The starting design was a 121-residue nanobody set against a DUF3558 domain-containing protein from Pseudonocardiaceae. All structures and binding effects described here were inferred by computation, not observed. Residues are numbered sequentially along each chain, not by an antibody scheme.

Target: MDGRLRRTAPLAALVAGVFLLSACGGGDAASEETSKRLPEGNDACELLEQGAAATALGVSDVEVTPSGFQCDFRAVDGFAGANVIRGQAMDAMATGEEVDLEGTPGTRLEGAGESSCGVGVTLDPDDEAQQFAVIANSDTSDDAKDPCTLSDDVAQAVLNGLPE

Starting design: QVQLVESGGGSVQAGGSLRLSCAASGVLDNIFTMGWFRQAPGKQREFVAAIKASTGRTYYADSVKGRFTITRDNAKNTMYLQMDSLKPEDTAVYYCNANVELEYGFFEDYWGQGTQVTVSS

The two are predicted to dock like this:
């Protein structure tokens, strides 16, 4: 009896493994380990480095234009770009569509026009300063990336640069 | 709140030239680009040329490079497309476009009514 139970200790480990896989790891890991915070302050240009912006936009270089809680990253050659906005509720532009940013939930943003697209990210629903948005537009070429894809790639670049 | 009015379209023999004009009016403060697109019967609208308002840098579709020249007269708020060495394949309705930056970095396109260009063999 004890020898079979000890030999089924791998089965208990399998049960614990199933328990860990199904219950504890998923829920707690997603909510706590993926939580990120914006650095203190109101400067949006602190959220994304120039090189990371260029990479996310798929361009060789960007011009960075700071404007307090907004920061514009614009292709030097071409028309693609993104505006990073921090600490602003964007609910008026929210479509209700959810966006998955590698486990971080985002909200689709659309304006009155059709030339651009965005994503809003709330890092702490109880702290208005702990949110950001990215609004992007694509190049004019037939080969240009979809602006929603651009906004999401830039938002991911912001998230990848944040401390835990 | 941008109005665009094209002119200068018409019929020309292959190898000829035309100059299109686009007069812009209304609220012009936040124009990011102005440009030209064209649409032939049964085809999708395609990019032809554009100019970036901040730098004056110009961009062209491969099919028109070396034959078309886009310019802008800021004093007149007018954009031009000089079209040289015209081919029958250039036959289309040509549309003036302005891409305008809105709040938070959204963009909106404004379009003219179109002007017909016909290039005969």
């Amino acid at each position: 009896m004890d020898g079979r139970l000890r030999r089924t200790a791998p089965l208990a480990a399998l049960v614990a493994g199933v328990f860990l896989l199904s219950a504890c790891g998923g829920g707690d890991a997603a909510s706590e380990e993926t939580s990120k915070r914006l650095p203190e302050g109101n400067d949006a240009c602190e959220l994304l480095e120039q090189g990371a912006a260029a990479t996310a936009l798929g361009v060789s270089d960007v011009e960075v234009t700071p404007s307090g809680f907004q920061c514009d990253f614009r292709a030097v050659d071409g028309f693609a770009g993104a505006n990073v906005i921090r600490g602003q509720a964007m609910d008026a532009m929210a479509t209700g569509e959810e966006v998955d940013l590698e486990g971080t939930p985002g909200t689709r943003l659309e304006g009155a026009g059709e030339s651009s697209c965005g994503v809003g990210v709330t890092l702490d629903p109880d702290d208005e300063a702990q949110q950001f948005a990215v609004i992007a537009n694509s190049d004019t070429s037939d080969d240009a990336k979809d602006p929603c894809t651009l906004s999401d790639d830039v938002a991911q670049a912001v998230l990848n640069g944040l401390p835990e | 709140q941008v109005q665009l009015v094209e002119s200068g379209g018409g019929s020309v023999q292959a190898g000829g030239s035309l100059r299109l004009s686009c007069a812009a009016s209304g609220v012009l403060d936040n124009i990011f680009t102005m440009g030209w697109f064209r649409q032939a019967p049964g085809k999708q609208r395609e990019f032809v040329a554009a100019i970036k308002a901040s730098t004056g840098r110009t961009y062209y579709a491969d099919s028109v490079k070396g034959r078309f020249t886009i310019t802008r007269d800021n004093a007149k708020n007018t954009m031009y497309l000089q079209m040289d060495s015209l081919k029958p394949e250039d036959t289309a309705v040509y549309y003036c476009n302005a891409n305008v930056e809105l709040e938070y970095g959204f963009f909106e396109d404004y379009w003219g009514q179109g002007t017909q260009v016909t290039v005969s063999s």

The binder covered neighbouring patches. Its Phe32 and Thr33 in CDR1 and Ala50, Lys52 and Tyr59 in CDR2 gathered around the target's loop residue Phe79, with Arg57 forming a salt bridge to target Asp77. In CDR3, Tyr104, Phe106 and Phe107 lay across the target's strands and reached its helical Met93. Each trial mutated the best design so far, the template. Mutated residues always belong to the binder.

Trial 1 made Phe32→Ile/Glu108→Asp. Phe32 had packed against target Arg74 and Phe79, while Glu108 in CDR3 only grazed target Gly113 and Ser115. Modeling suggested that the binder lost much of its affinity. Ile32 kept no steady contact and Asp108 stayed marginal, so the missing ring was the likelier cause.

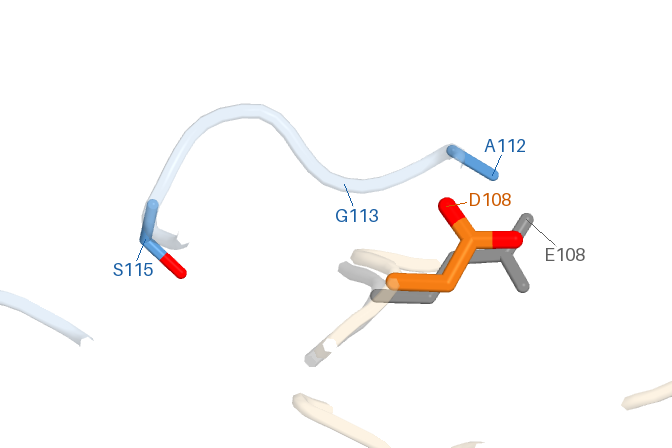
Glu108→Asp near target Ala112, Gly113 and Ser115, with the old side chain gray, the new one orange and the target's residues blue. Here and below, any dashes link polar atoms that lie close in one sampled model; the discussion ignores those that don't recur across predictions.

Trial 2 was Tyr104→Met. The tyrosine had packed on target Ile85, Met90 and Met93, its backbone hydrogen-bonded to target Asn83. Introduced into the template, the mutation produced a large loss in predicted binding. No reliable pose emerged. Methionine is hydrophobic too, so this patch may prefer the shape of a ring to a flexible chain.

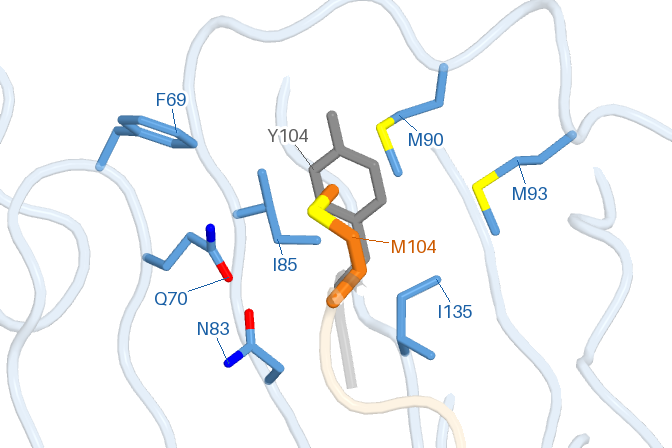
Tyr104→Met with target Asn83, Ile85, Met90 and Met93.

Trial 3 tried Phe32→Asn, replacing the ring that lay against target Arg74 and Phe79. Once it was introduced, the modeled interaction weakened sharply. The binder could not be placed with confidence. A small amide presumably could not supply the flat surface that suits both a guanidinium group and another ring.

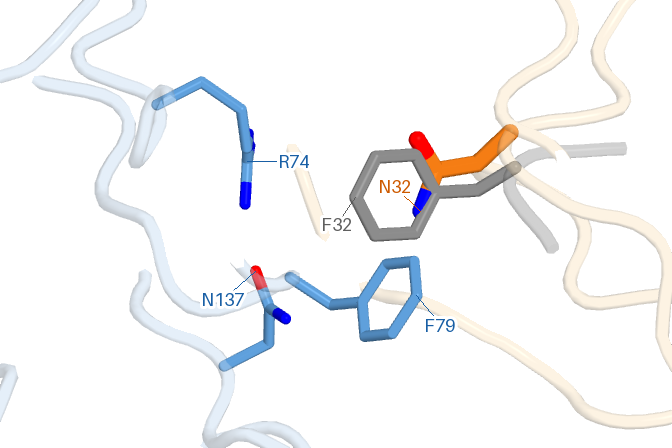
Phe32→Asn with target Arg74, Phe79 and Asn137.

Trial 4 combined Phe32→Ile/Phe106→Met/Phe107→Gln. Besides the Phe32 contacts, this involved Phe106, which touched target Met93, Leu109, Glu110, Gly111 and Ile135, and Phe107, which packed on target Arg74 and Asn137 and bonded through its backbone to Ser116. The set was expected to weaken the complex greatly. Ile32 again lacked steady contact, Met106 reached only target Met93 and Ala112, and Gln107 only Asn137. Packing had thinned at every mutated site, and the blame could not be divided.

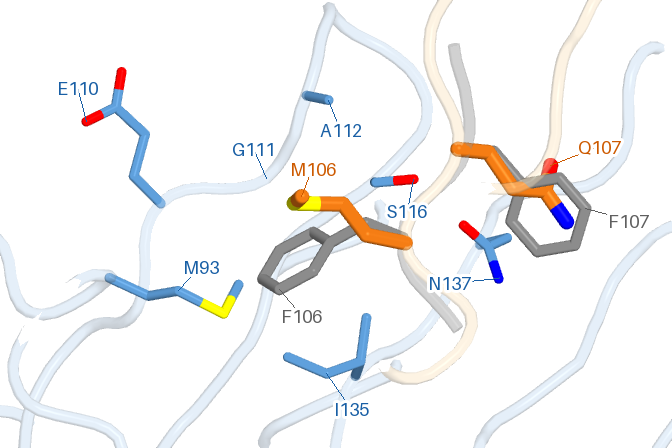
Phe106→Met/Phe107→Gln with target Met93, Ala112, Ile135 and Asn137.

Trial 5 made Thr33→Ile/Tyr104→Asp. Thr33 had rested on target Phe79, and Tyr104 on the Ile85 and methionine patch. Under these mutations, predicted affinity fell steeply. There was no dependable pose to inspect. A carboxylate against a hydrophobic surface was a plausible cause, though Ile33 may have contributed.

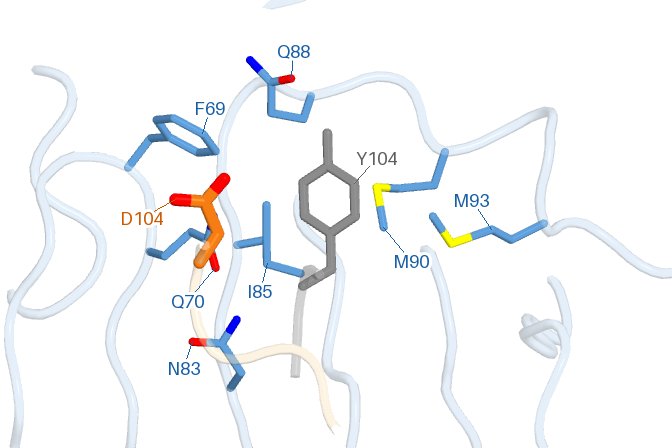
Tyr104→Asp, laid onto the earlier design's pose, with target Ile85, Met90 and Met93.

Trial 6 paired Tyr104→Asp/Phe107→Tyr, altering the same tyrosine and the ring beside target Arg74 and Asn137. Modeling suggested a severe loss of affinity. Again the pose was uncertain. Since Asp104 was shared with the previous trial, little could be learned about Tyr107.

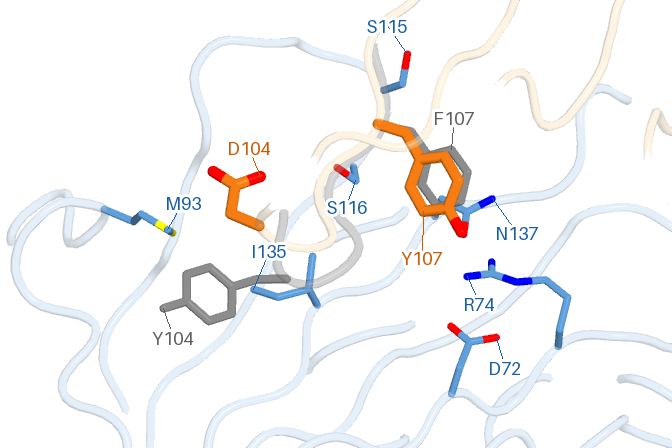
Tyr104→Asp/Phe107→Tyr, laid onto the earlier design's pose, with target Arg74, Met93 and Asn137.

Trial 7 was Lys52→Gln/Phe106→Tyr. Lys52 had hydrogen-bonded to the backbone of target Ala75 and Gly78 and packed on Phe79, while Phe106 lay among target Met93, Leu109 and Ile135. In the template, the pair produced a large loss in computed binding. Without a trustworthy pose, the contacts offered no explanation.

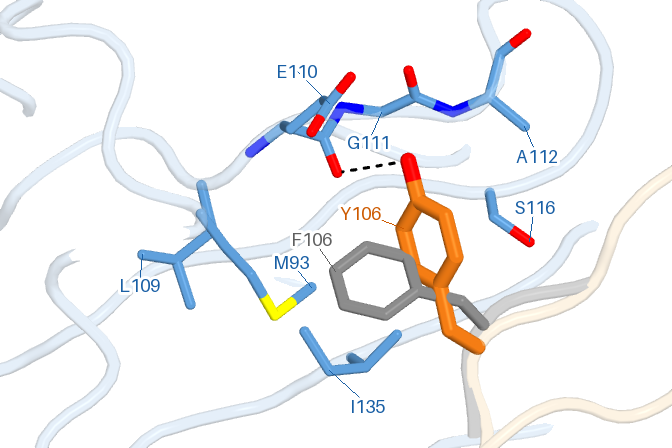
Phe106→Tyr with target Met93, Leu109, Glu110 and Ile135.

Trial 8 made Tyr104→His/Phe106→Leu, changing both rings that touched target Met93. Once they were introduced, the predicted interaction became far weaker. No convincing pose was found. Both replacements are smaller and histidine is more polar, so they may have covered this hydrophobic stretch poorly.

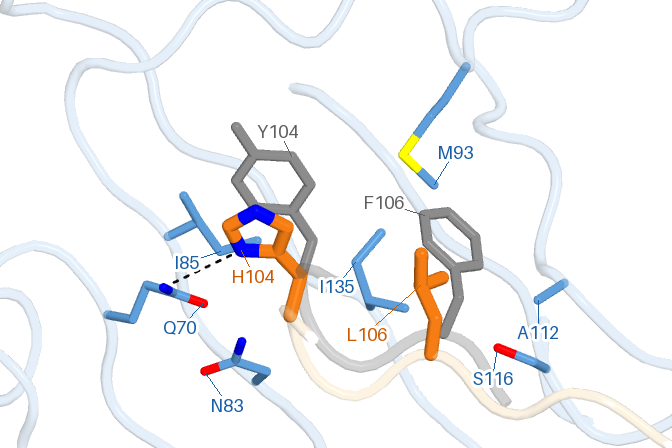
Tyr104→His/Phe106→Leu with target Ile85, Met93 and Ile135.

Trial 9 was Phe32→Tyr, at the CDR1 site against target Arg74 and Phe79. It was expected to strengthen the complex, and the variant became the template. Tyr32 kept the packing and added a hydrogen bond to the backbone of target Phe79. Retaining the ring, which isoleucine and asparagine lacked, while adding a hydroxyl probably explained the gain. Elsewhere, Tyr104 now reached target Gln88, although framework Glu46 approached the like-charged target Asp142.

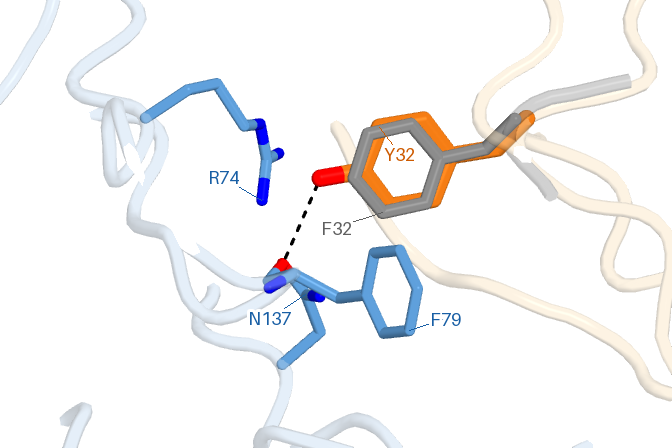
Phe32→Tyr with target Arg74, Phe79 and Asn137.

Trial 10 combined Tyr59→Phe/Glu101→Asp/Leu102→Pro. Tyr59 had packed along target Asp77, Gly78 and Phe79, hydrogen-bonding to the Gly78 backbone. In CDR3, Glu101 sat near the like-charged target Asp72, and Leu102 had no steady contact. Under this set, modeled affinity dropped sharply. The pose was unresolved. Proline may have distorted CDR3, but its effect was not isolated.

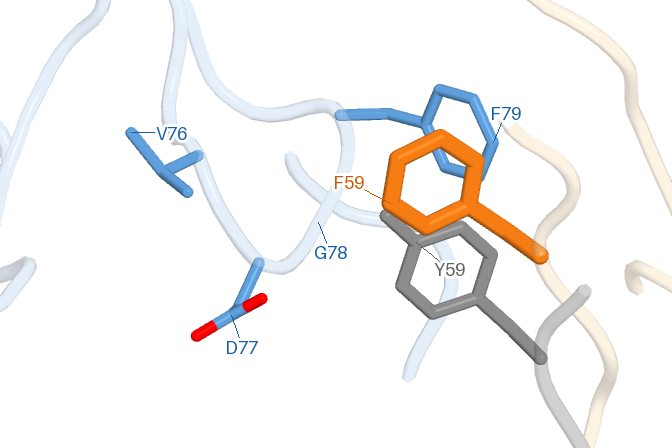
Tyr59→Phe with target Val76, Asp77, Gly78 and Phe79.

Trial 11 tried Tyr104→Thr, where the ring now spanned target Ile85, Gln88, Met90 and Met93. Modeling suggested that the binder lost affinity. Thr104 touched only target Met93, and the backbone bond to Asn83 was gone. Threonine was apparently too short to span the patch.

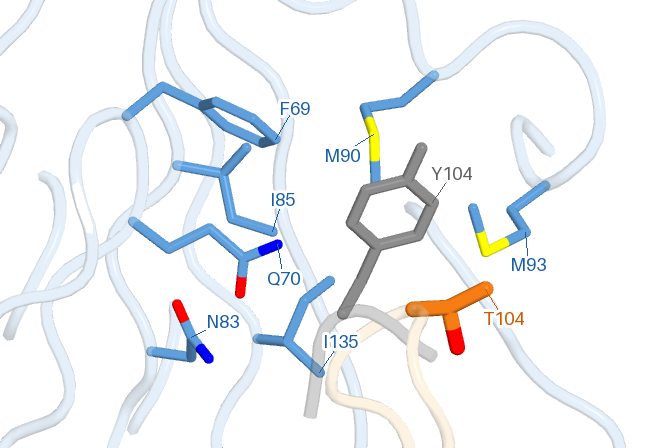
Tyr104→Thr with target Asn83, Ile85, Met90 and Met93.

Trial 12 made Tyr59→Phe/Tyr104→Phe/Phe106→Tyr, exchanging hydroxyls on the rings by target Gly78, Ile85 and Leu109, respectively. Together they produced a loss in predicted binding. Phe59 kept its packing without the hydrogen bond, and Phe104 gained target Phe69 but left Met93. Tyr106 bonded to the backbone of target Glu110 but left Leu109 and Cys117. The bonds from Tyr32 to target Phe79 and from Phe107 to target Ser116 also vanished, suggesting a cost spread across the interface.

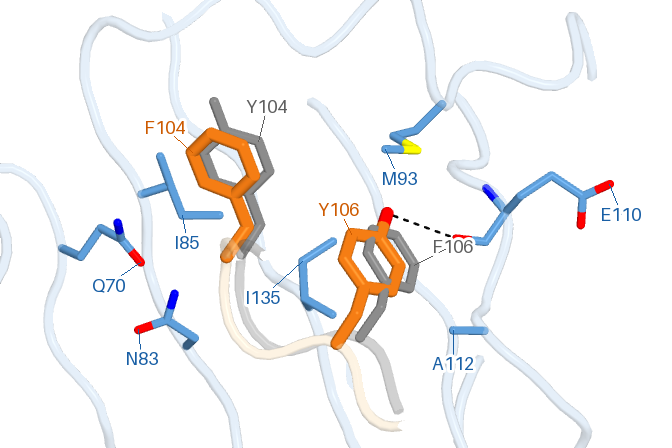
Tyr104→Phe/Phe106→Tyr with target Ile85, Met93, Glu110 and Ile135.

Trial 13 was Tyr59→Phe/Gly105→Arg/Phe107→Ala. Tyr59 had bonded to target Gly78, Gly105 in CDR3 had only brushed the target, and Phe107 had packed on target Arg74, Ser116 and Asn137. Once these were introduced, the computed interaction weakened. Arg105 formed a salt bridge with target Asp72 and a hydrogen bond to Asn137, but sat near the positive Arg74. Ala107 kept only its backbone bond to target Ser116, Phe59 lacked its hydrogen bond, and Tyr104 slipped off target Gln88 and Met93. The new polar contacts apparently did not repay those losses.

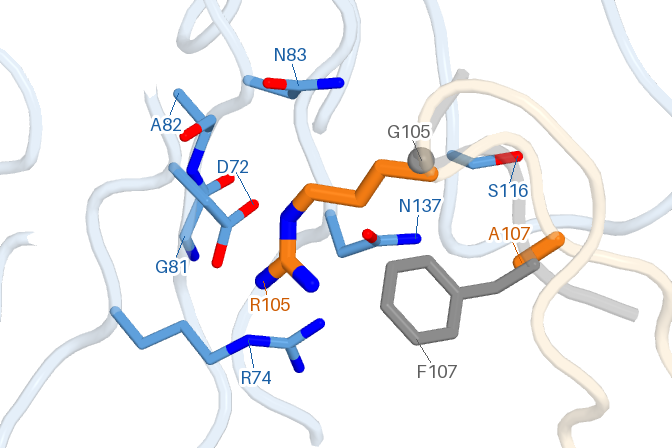
Gly105→Arg/Phe107→Ala with target Asp72, Arg74, Ser116 and Asn137.

Trial 14 made Ala50→Val, where the methyl group had packed on target Phe79. This was expected to weaken the complex. Val50 still touched that ring, but Lys52 lost its bond to target Ala75, and Tyr59 its packing on target Asp77. The extra bulk probably nudged the target loop away from CDR2.

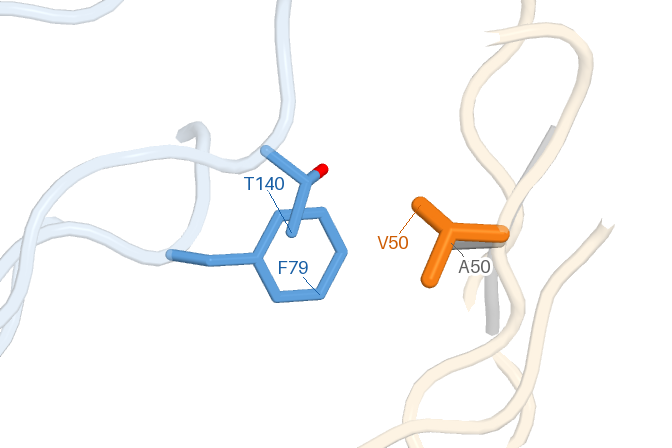
Ala50→Val with target Phe79 and Thr140.

Trial 15 paired Lys52→Glu/Tyr59→Phe, replacing side chains that had hydrogen-bonded to the target backbone at Ala75 and Gly78. Under these mutations, predicted affinity hardly moved, and the template was kept. Both new residues packed on target Phe79 without those bonds. Arg57 gave up its salt bridge and instead bonded to target Gly78 and packed on Phe79, while Phe59 and framework Phe47 reached target Ser141. This rearrangement may have compensated, so neither original side chain appeared indispensable.

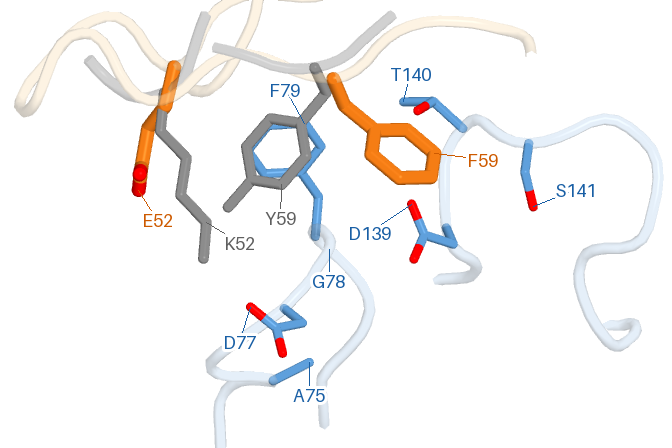
Lys52→Glu/Tyr59→Phe with target Ala75, Gly78, Phe79 and Ser141.

Trial 16 combined Arg57→Lys/Phe106→Trp/Phe107→Met. Arg57 had engaged target Asp77 and the Val76 backbone, Phe106 had lain among target Met93, Leu109, Cys117 and Ile135, and Phe107 against target Arg74, Ser116 and Asn137. Modeling suggested that the binder gained affinity, and all three were carried forward. Lys57 kept the salt bridge. Trp106 added target Ser116 while leaving Met93, and Met107 gave up Arg74 but retained its Ser116 and Asn137 contacts. The larger indole may have filled its site better beside a flexible neighbour, though no mutation could be credited alone.

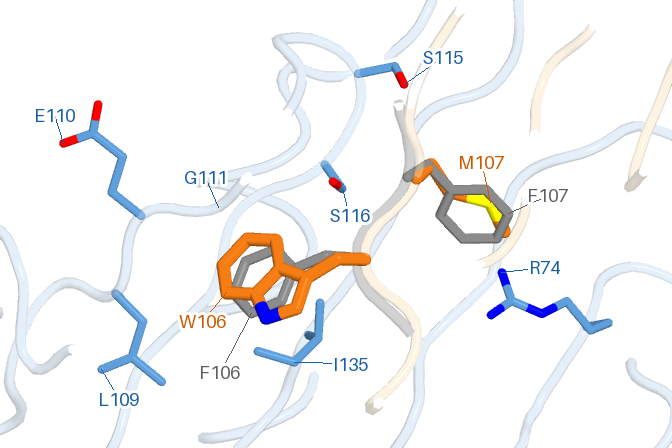
Phe106→Trp/Phe107→Met with target Arg74, Leu109, Ser116 and Ile135.

Trial 17 was Glu101→Asp, shortening a side chain that now only skimmed target Arg74. Introduced into the template, it produced a loss in modeled binding. Asp101 made no steady contact, while Phe47 lost its packing on target Thr140, and Met107 on target Ser116. The shorter acid may have fallen out of reach of the arginine, though so faint a contact explained the result only partly.

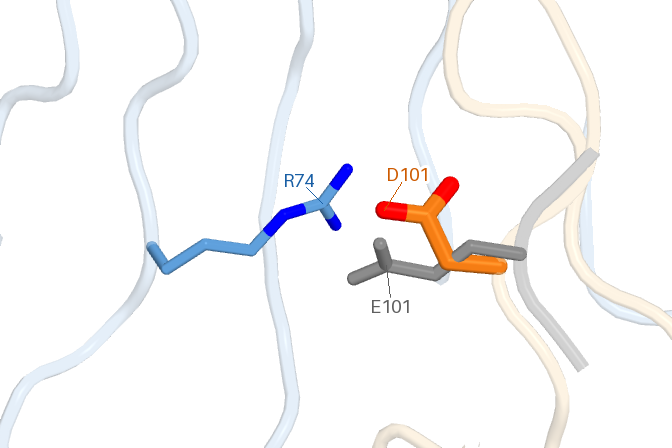
Glu101→Asp with target Arg74.

Trial 18 made Thr33→Gly/Glu108→Lys. Thr33 had packed on target Phe79, and Glu108 on target Ala112. Once the pair was introduced, the predicted interaction strengthened, and both were kept. Gly33 scarcely met the target ring, and Lys108 still packed on Ala112. The new contacts came from the framework: Arg45 formed a salt bridge with target Glu114, and Phe47 gained packing on target Ser141 and a backbone bond to Asp142. Extra room near Phe79, a charge better suited to this acidic target, or both may have let the binder settle closer.

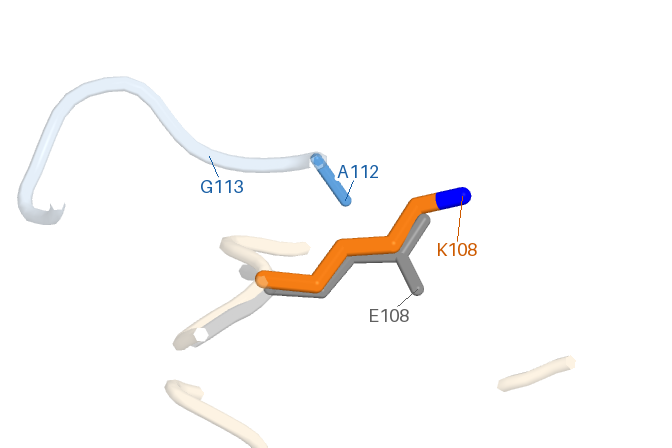
Glu108→Lys with target Ala112 and Gly113.

That variant was the best overall, carrying Phe32→Tyr/Thr33→Gly/Arg57→Lys/Phe106→Trp/Phe107→Met/Glu108→Lys. It was predicted to bind far better than the start, with a confidently modeled interface.

Final design: QVQLVESGGGSVQAGGSLRLSCAASGVLDNIYGMGWFRQAPGKQREFVAAIKASTGKTYYADSVKGRFTITRDNAKNTMYLQMDSLKPEDTAVYYCNANVELEYGWMKDYWGQGTQVTVSS

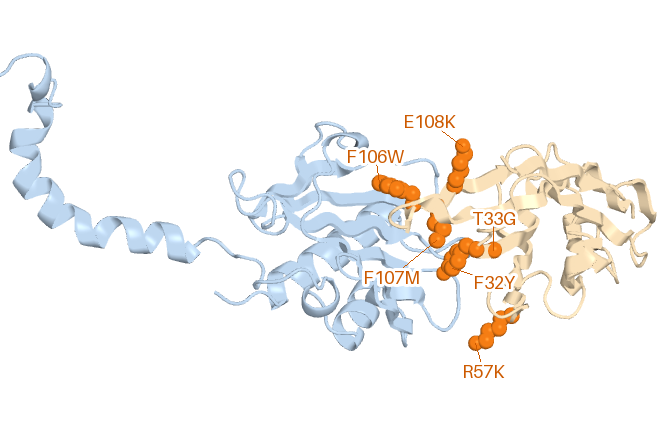
The whole final complex, with the target pale blue, the binder pale orange and the side chains that differ from the start as orange spheres.

Taken together, the predictions favored aromatic side chains at binder positions 32, 104 and 106. Tyrosine suited 32, lying against target Arg74 and Phe79 and bonding to the backbone. Tyrosine also suited 104, across target Ile85, Met90 and Met93. Tryptophan at 106, against target Leu109 and Ile135, worked in company with methionine at 107, which kept the backbone bond to target Ser116.

Around target Phe79, the models favored alanine at binder position 50 and accommodated glycine at 33, while the hydrogen bonds from 52 and 59 were more negotiable. They preferred glutamate to aspartate at 101, which in the final design paired with target Arg74. Positive residues at binder positions 45 and 108 appeared compatible with the acidic loop around target Glu114. The changes to avoid, by these predictions, were removing the ring at 32, putting a small, charged or flexible residue at 104, adding bulk at 50, and trading away CDR3 packing for new polar contacts.